User: The target is a NUDIX hydrolase from Streptomyces: MHTTHVLPSAVDRRVYLLLLDDENRLMLCGGCCNGWTVPQVLLEPGVDFQEGAVRHLARRFRIENPRFGSVYGIHETSESDCWERGHHTVSRILIVRINAQEAASFRWMSGSHTMWGINQLTSRHQEISPEGVALLVSGYVEGWLPDGPVSFR

The starting minibinder is: MKEETKKEIKELLEALKNNEGIYFKSYEQFKILSDIMKKVIAKGPKTKEEIFEEALEELEKKQ

Co-folded model of the target and the binder:
Amino acid sequence: MHTTHVLPSAVDRRVYLLLLDDENRLMLCGGCCNGWTVPQVLLEPGVDFQEGAVRHLARRFRIENPRFGSVYGIHETSESDCWERGHHTVSRILIVRINAQEAASFRWMSGSHTMWGINQLTSRHQEISPEGVALLVSGYVEGWLPDGPVSFR
Amino acid sequence: MKEETKKEIKELLEALKNNEGIYFKSYEQFKILSDIMKKVIAKGPKTKEEIFEEALEELEKKQ
Repeated sequence: MHTTHVLPSAVDRRVYLLLLDDENRLMLCGGCCNGWTVPQVLLEPGVDFQEGAVRHLARRFRIENPRFGSVYGIHETSESDCWERGHHTVSRILIVRINAQEAASFRWMSGSHTMWGINQLTSRHQEISPEGVALLVSGYVEGWLPDGPVSFR
Repeated sequence: MKEETKKEIKELLEALKNNEGIYFKSYEQFKILSDIMKKVIAKGPKTKEEIFEEALEELEKKQ
């Protein structure tokens, strides 16, 4: 079946990882800018989102048996305008529950890292990218989000 | 609050009630729903039906 045309000549597929500890604190990474983000990986062609996430968690964070949350985010930036067809990003935002031993490994990682609880996430949400992370984590922790995908524009 | 925004939030509440995947058009939309749901859940244990009835009531109070 032909449901798509010769659309994006390049499709970036990205996974964001929300590492949430037993106290419902989220691991955030600092960049060279005045903001915080979460771990992310650009997937190689042919690697699906979960496979890529599992590989990245094992290699970067030494997390071998990841516990994924039942709620996840999805996001797709696309331009139907042919002029900008060459750039298209599909993202999945995965929640990963981590224990204290797994979280302790963050101390040895290079770069700025911090752990923010729900109150900090919500009051300072504007400092976090991608947009919506704080609300996704908050809704997941508070239990009102249904299992499955949550999409943001 | 605009009537169109209220209608959109009602549609999201229906999706939650039916365990459907949720599509937010904006951060504002998510924030409004989150604030409503926090208030409803904070009042104590409730059935799913009670939660959605109270959430609709909270939504209708908003101007």

Where does the binder sit?

Model: Its strand around I22 to F24 pairs with target strand P149 to F152, while its second helix lies across target L135, E142 and W144. Every structure and binding outcome here is computed, not measured. Each variant is compared with the reference, the best design so far.

User: Should I expect K25->R/F30->L to boost binding?

Model: No, the prediction is about the same. Binder F30 packs against target L135, W144, L145 and F152, whereas the smaller leucine meets T122 and L135 in a shifted pose. Loop residue K25 only grazes target R153, and arginine finds no lasting partner. New contacts elsewhere may offset the losses.

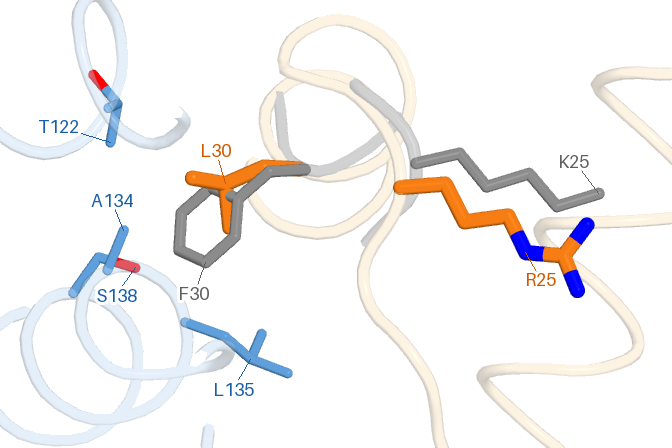
F30->L/K25->R near target T122 and L135, with the old binder laid onto the new pose, old side chains gray, new ones orange and target residues blue. Throughout, dashed lines are the polar contacts of just the one model drawn; the text follows the consensus of the predictions, so the two can differ.

User: Is I22->Q/S34->K harmful or helpful?

Model: Very harmful, by prediction. In the reference, binder I22 rests on target P146 and pairs with the target strand, while S34 touches W144. The variant has no reliable pose. Long polar side chains may suit these nonpolar surroundings poorly, though either replacement could be responsible.

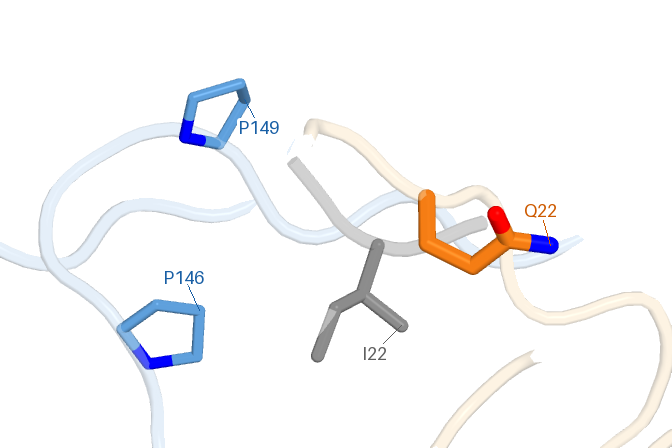
I22->Q near target P146 and P149, with the variant laid onto the earlier pose.

User: Classify Y23->I as affinity-enhancing, affinity-reducing or neutral.

Model: Affinity-reducing, as modelled. Binder Y23 lies against target S151 and R153 and hydrogen-bonds to R153. Isoleucine, which has no hydroxyl, keeps only S151, and binder I22 loses its backbone bond to target P149. These losses plausibly explain the decline.

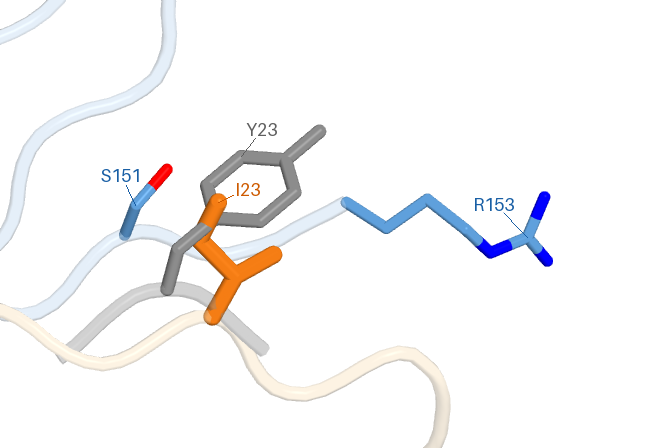
Y23->I beside target S151 and R153.

User: Is F24->D/K25->R/F30->K an improvement over the reference?

Model: No, it is predicted to be on par, but in a different pose. Binder F24 contacts target V150 and forms a backbone bond with S151, while neither D24 nor R25 holds a steady contact. K30 leaves the hydrophobic patch and bonds to the backbone of target E142. The tie therefore says little about whether the original pose tolerates these charges.

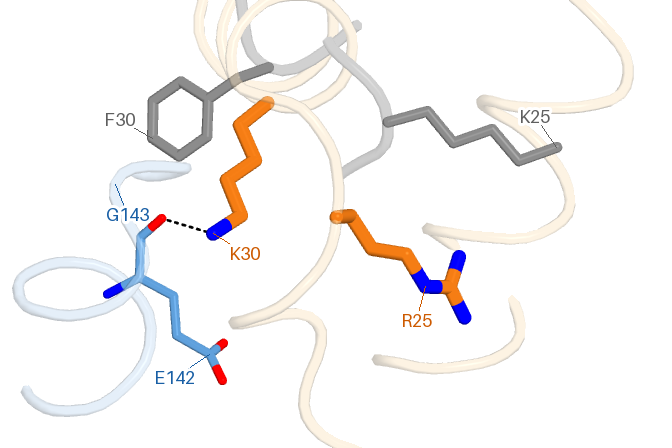
F30->K/K25->R with target E142 and G143, the old binder laid onto the new pose.

User: Is F24->L worth synthesizing for tighter binding?

Model: No, it is expected to bind worse. With leucine, the model cannot place the binder confidently, so the V150 contact and S151 pairing are in doubt. Being hydrophobic is apparently not enough at this strand position.

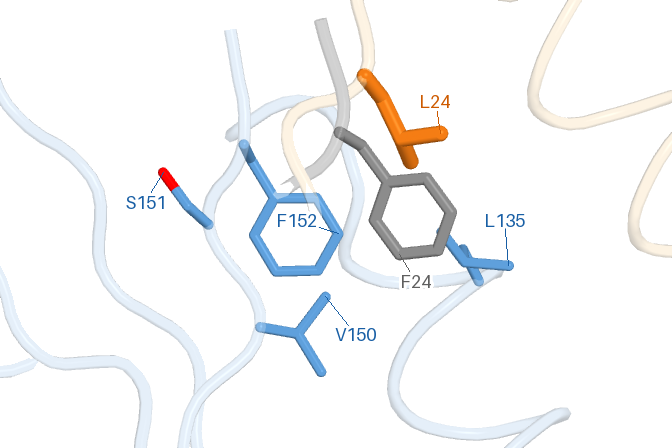
F24->L among target L135, V150, S151 and F152.

User: Should I expect Y27->Q to boost binding?

Model: No, a decline is predicted. Binder Y27, in the second helix, hydrogen-bonds to target H125 and packs against H125, E131 and L135. The variant's placement is uncertain. Glutamine can form hydrogen bonds too, but may offer too little nonpolar surface.

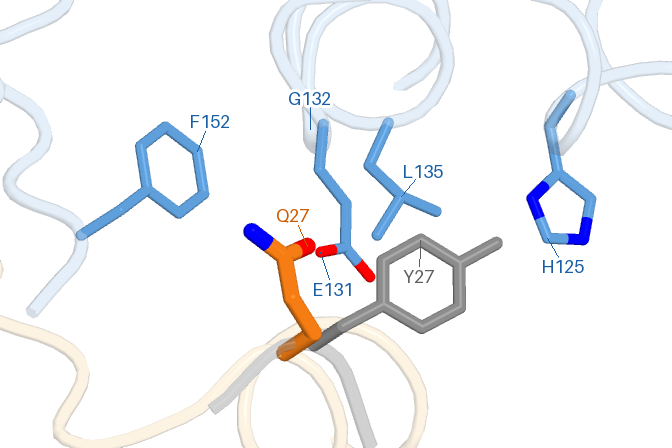
Y27->Q near target H125, E131 and L135.

User: Is Y23->M/K25->M/F30->M harmful or helpful?

Model: Harmful, the prediction says, and no dependable pose emerges. Flexible methionines replace the tyrosine bonded to target R153, the lysine grazing it and the phenylalanine in the L135 patch. Losing both rings may matter, but the effects cannot be separated.

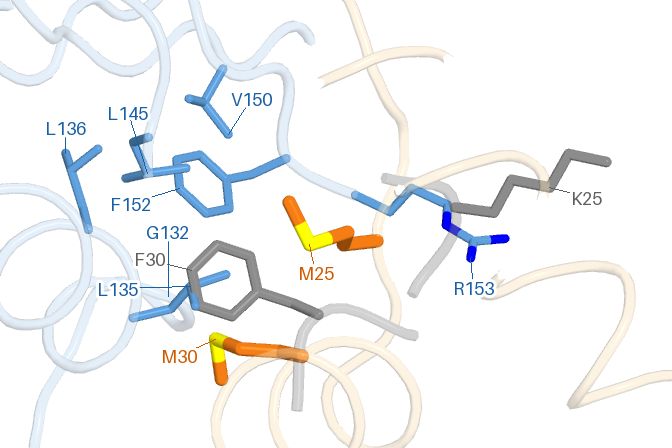
F30->M/K25->M near target L135, L145, F152 and R153.

User: How would you classify Y23->I/Y27->I/K38->R?

Model: As affinity-enhancing in the model, so it becomes the reference. Binder K38 only packs against target E142, whereas arginine forms a salt bridge with it and also reaches T122. I27 keeps the E131 contact but gives up H125 and L135, I23 keeps only S151, and F30 gains target L136. Since Y23->I alone fares worse, the gain presumably comes from the other replacements or the combination.

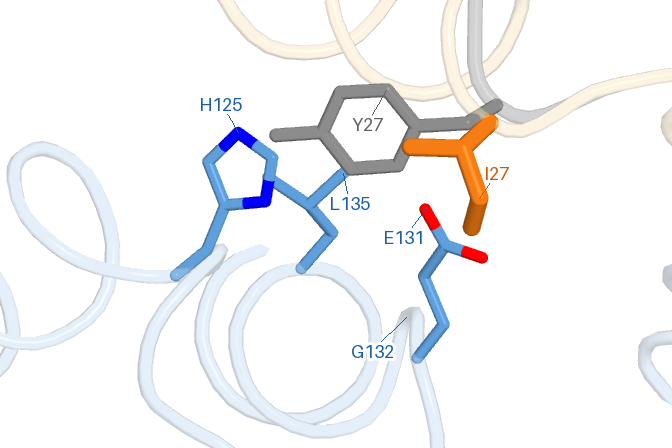
Y27->I near target H125, E131, G132 and L135.

User: Is S34->M an improvement over the reference?

Model: No, it is a large predicted step backward. Binder S34 just brushes target L135 and W144. Methionine reaches T122 and L135, but R38 stops packing on E142, F30 loses L136 and I22 loses P146. A long side chain here may wedge the helix away from its other partners.

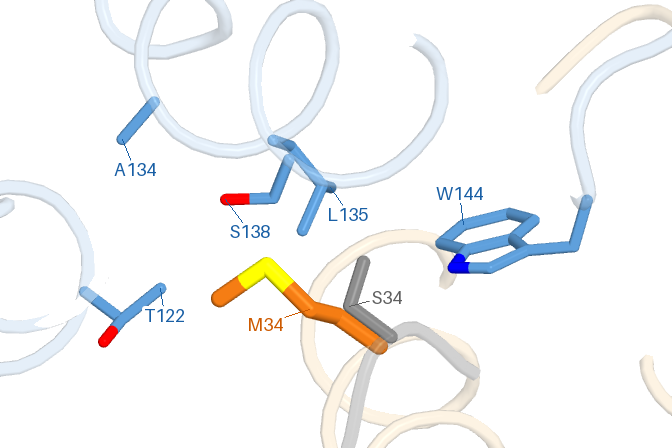
S34->M near target T122, L135 and W144.

User: Is S34->T/Q63->N worth synthesizing?

Model: Likely yes: predicted binding improves, and both replacements enter the reference. Threonine adds just a methyl group and settles against target L135. Binder R38 gains hydrogen bonds to target N119 and T122, although F30 loses W144. Position 63 has no steady contact before or after, so T34 is the likelier cause, though it is not isolated.

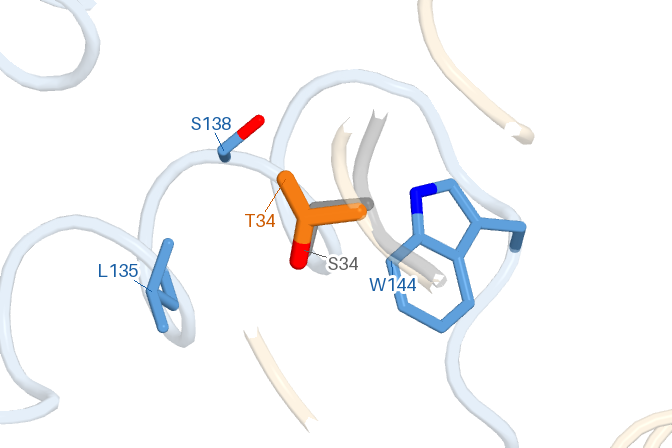
S34->T beside target L135, S138 and W144.

User: Should I expect L33->E/M37->W to boost binding?

Model: No, expect a steep computed decline, with no trustworthy pose. Binder L33 and M37, a helical turn apart, both lie against target W144. A carboxylate beside that ring, a bulky tryptophan crowding it, or both could spoil the fit.

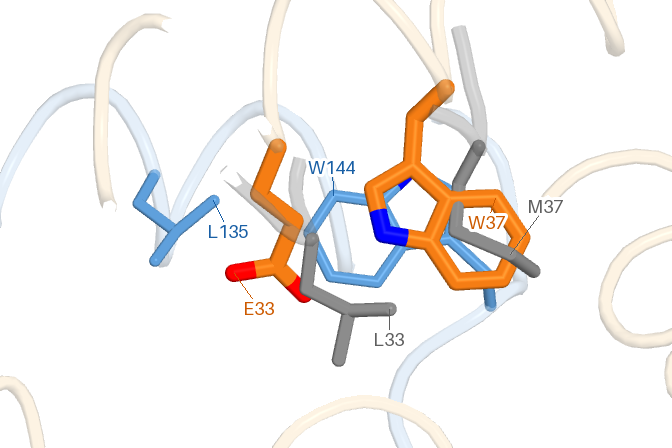
M37->W/L33->E near target L135 and W144.

User: Is L16->N/F24->S harmful or helpful?

Model: Harmful, according to the model. Binder L16, in the first helix, covers target W144 and P146, which asparagine hardly reaches. S24 keeps the S151 backbone pairing but drops the V150 and F152 packing, and R38 loses its bonds to N119 and T122. New backbone bonds elsewhere apparently cannot make up for these losses.

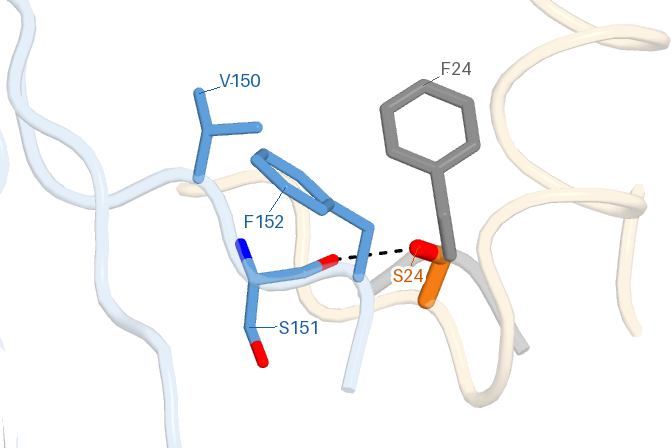
F24->S beside target V150, S151 and F152.

User: Classify K31->A/K48->R for me.

Model: It is predicted to be affinity-enhancing and becomes the reference. Binder K31 leans on target H125 and L135, which alanine only skims. Position 48, in the third helix, stays without a steady contact. The contacts do not explain this gain.

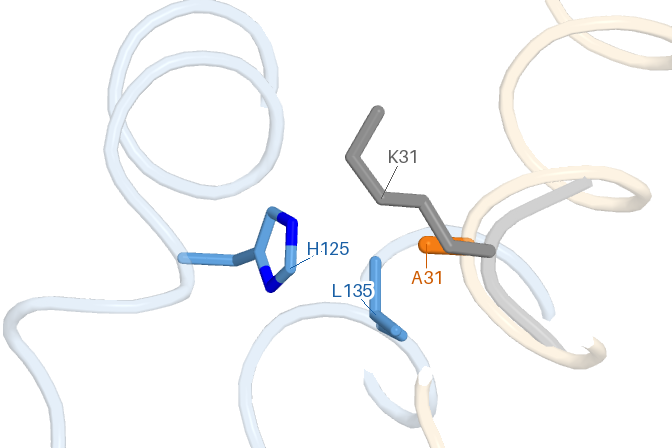
K31->A near target H125 and L135.

User: Is I23->N/K25->E/I27->R an improvement over the reference?

Model: No, predicted binding is far worse. Binder N23 adds a hydrogen bond to target S151, and E25, like the lysine, scarcely meets R153. R27 forms a salt bridge with E131 in place of isoleucine's packing on E131, F152 and R153. The pose shifts, with F30 losing L136 and L33 losing W144, so the polar gains seem to cost too much packing.

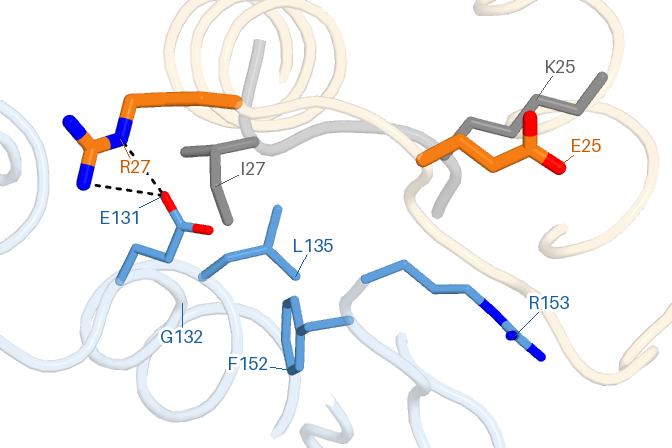
I27->R/K25->E near target E131, F152 and R153.

User: Is F24->W worth synthesizing?

Model: No, it is expected to bind much worse. Tryptophan meets target L135 instead of V150 and F152, and the backbone bond to S151 disappears. The pose shifts, pulling binder L16 and I22 off target P146. The larger ring probably does not fit beside the paired strands.

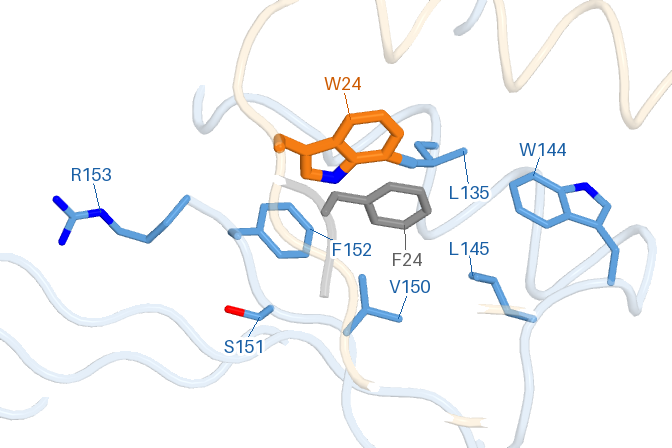
F24->W near target L135, V150, S151 and F152.

User: Should I expect F24->I to boost binding?

Model: Yes, a boost is predicted, making this the reference. Isoleucine retains the V150 and F152 packing and the S151 pairing, and adds a backbone bond to target R153. Binder T34 and I41 gain W144, while I22 moves from P146 to V150. Isoleucine's beta-branching favors strand geometry, which may explain why it fares better than leucine.

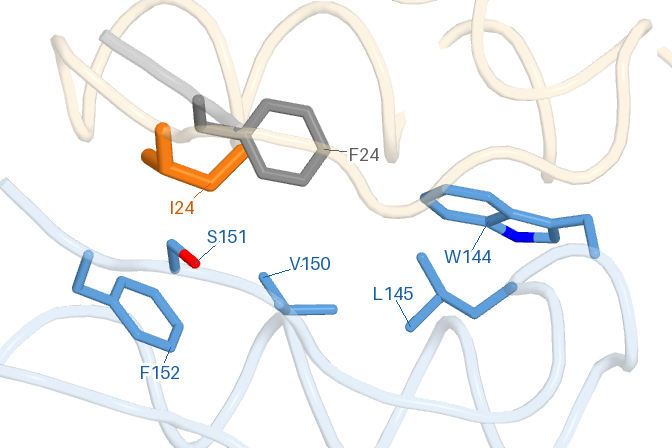
F24->I beside target V150, S151 and F152.

User: Is I22->L/I23->V/F52->Y harmful or helpful?

Model: Neither, by prediction, so the reference stands. Binder L22 swaps target V150 for L145 and keeps the S151 pairing. V23 touches R153 as isoleucine does, and position 52 has no steady contact either way. These conservative replacements appear tolerated.

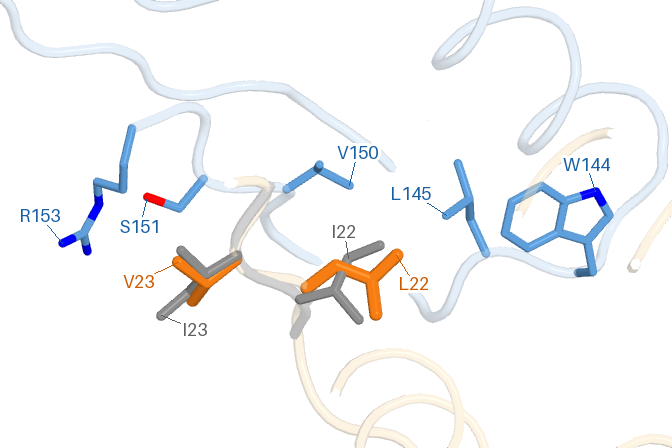
I22->L/I23->V near target L145, V150, S151 and R153.

User: Which design is best overall?

Model: The best carries Y23->I/F24->I/Y27->I/K31->A/S34->T/K38->R/K48->R/Q63->N. It is predicted to bind far better than the start, with a confidently modelled interface.

Its sequence is: MKEETKKEIKELLEALKNNEGIIIKSIEQFAILTDIMRKVIAKGPKTREEIFEEALEELEKKN

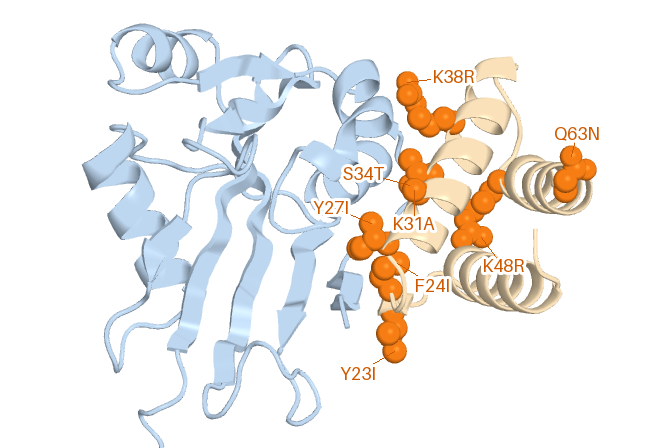
The final complex, with the target pale blue, the binder pale orange and side chains that differ from the start as orange spheres.

User: What does this target want from a binder?

Model: The predictions favor a binder strand paired with target S151 and R153, with isoleucine or leucine at 22 and isoleucine at 24 covering V150 and F152. They favor nonpolar side chains around target W144, supplied by binder L16, L33, M37 and I41. Binder I27 and F30 pack on F152, with F30 also covering L135 and L136, although variants that change it can tie in other poses.

Along the second helix, the preferred designs have alanine at 31, a compact threonine at 34, and arginine at 38 reaching target E142, N119 and T122. Each arrives alongside other replacements, so its own share is uncertain.

In this pose, the predictions argue against leucine or tryptophan at 24, long side chains at 34, glutamine or arginine at 27, and polar residues or extra bulk against W144. A new hydrogen bond or salt bridge is not expected to pay off when it displaces the surrounding packing.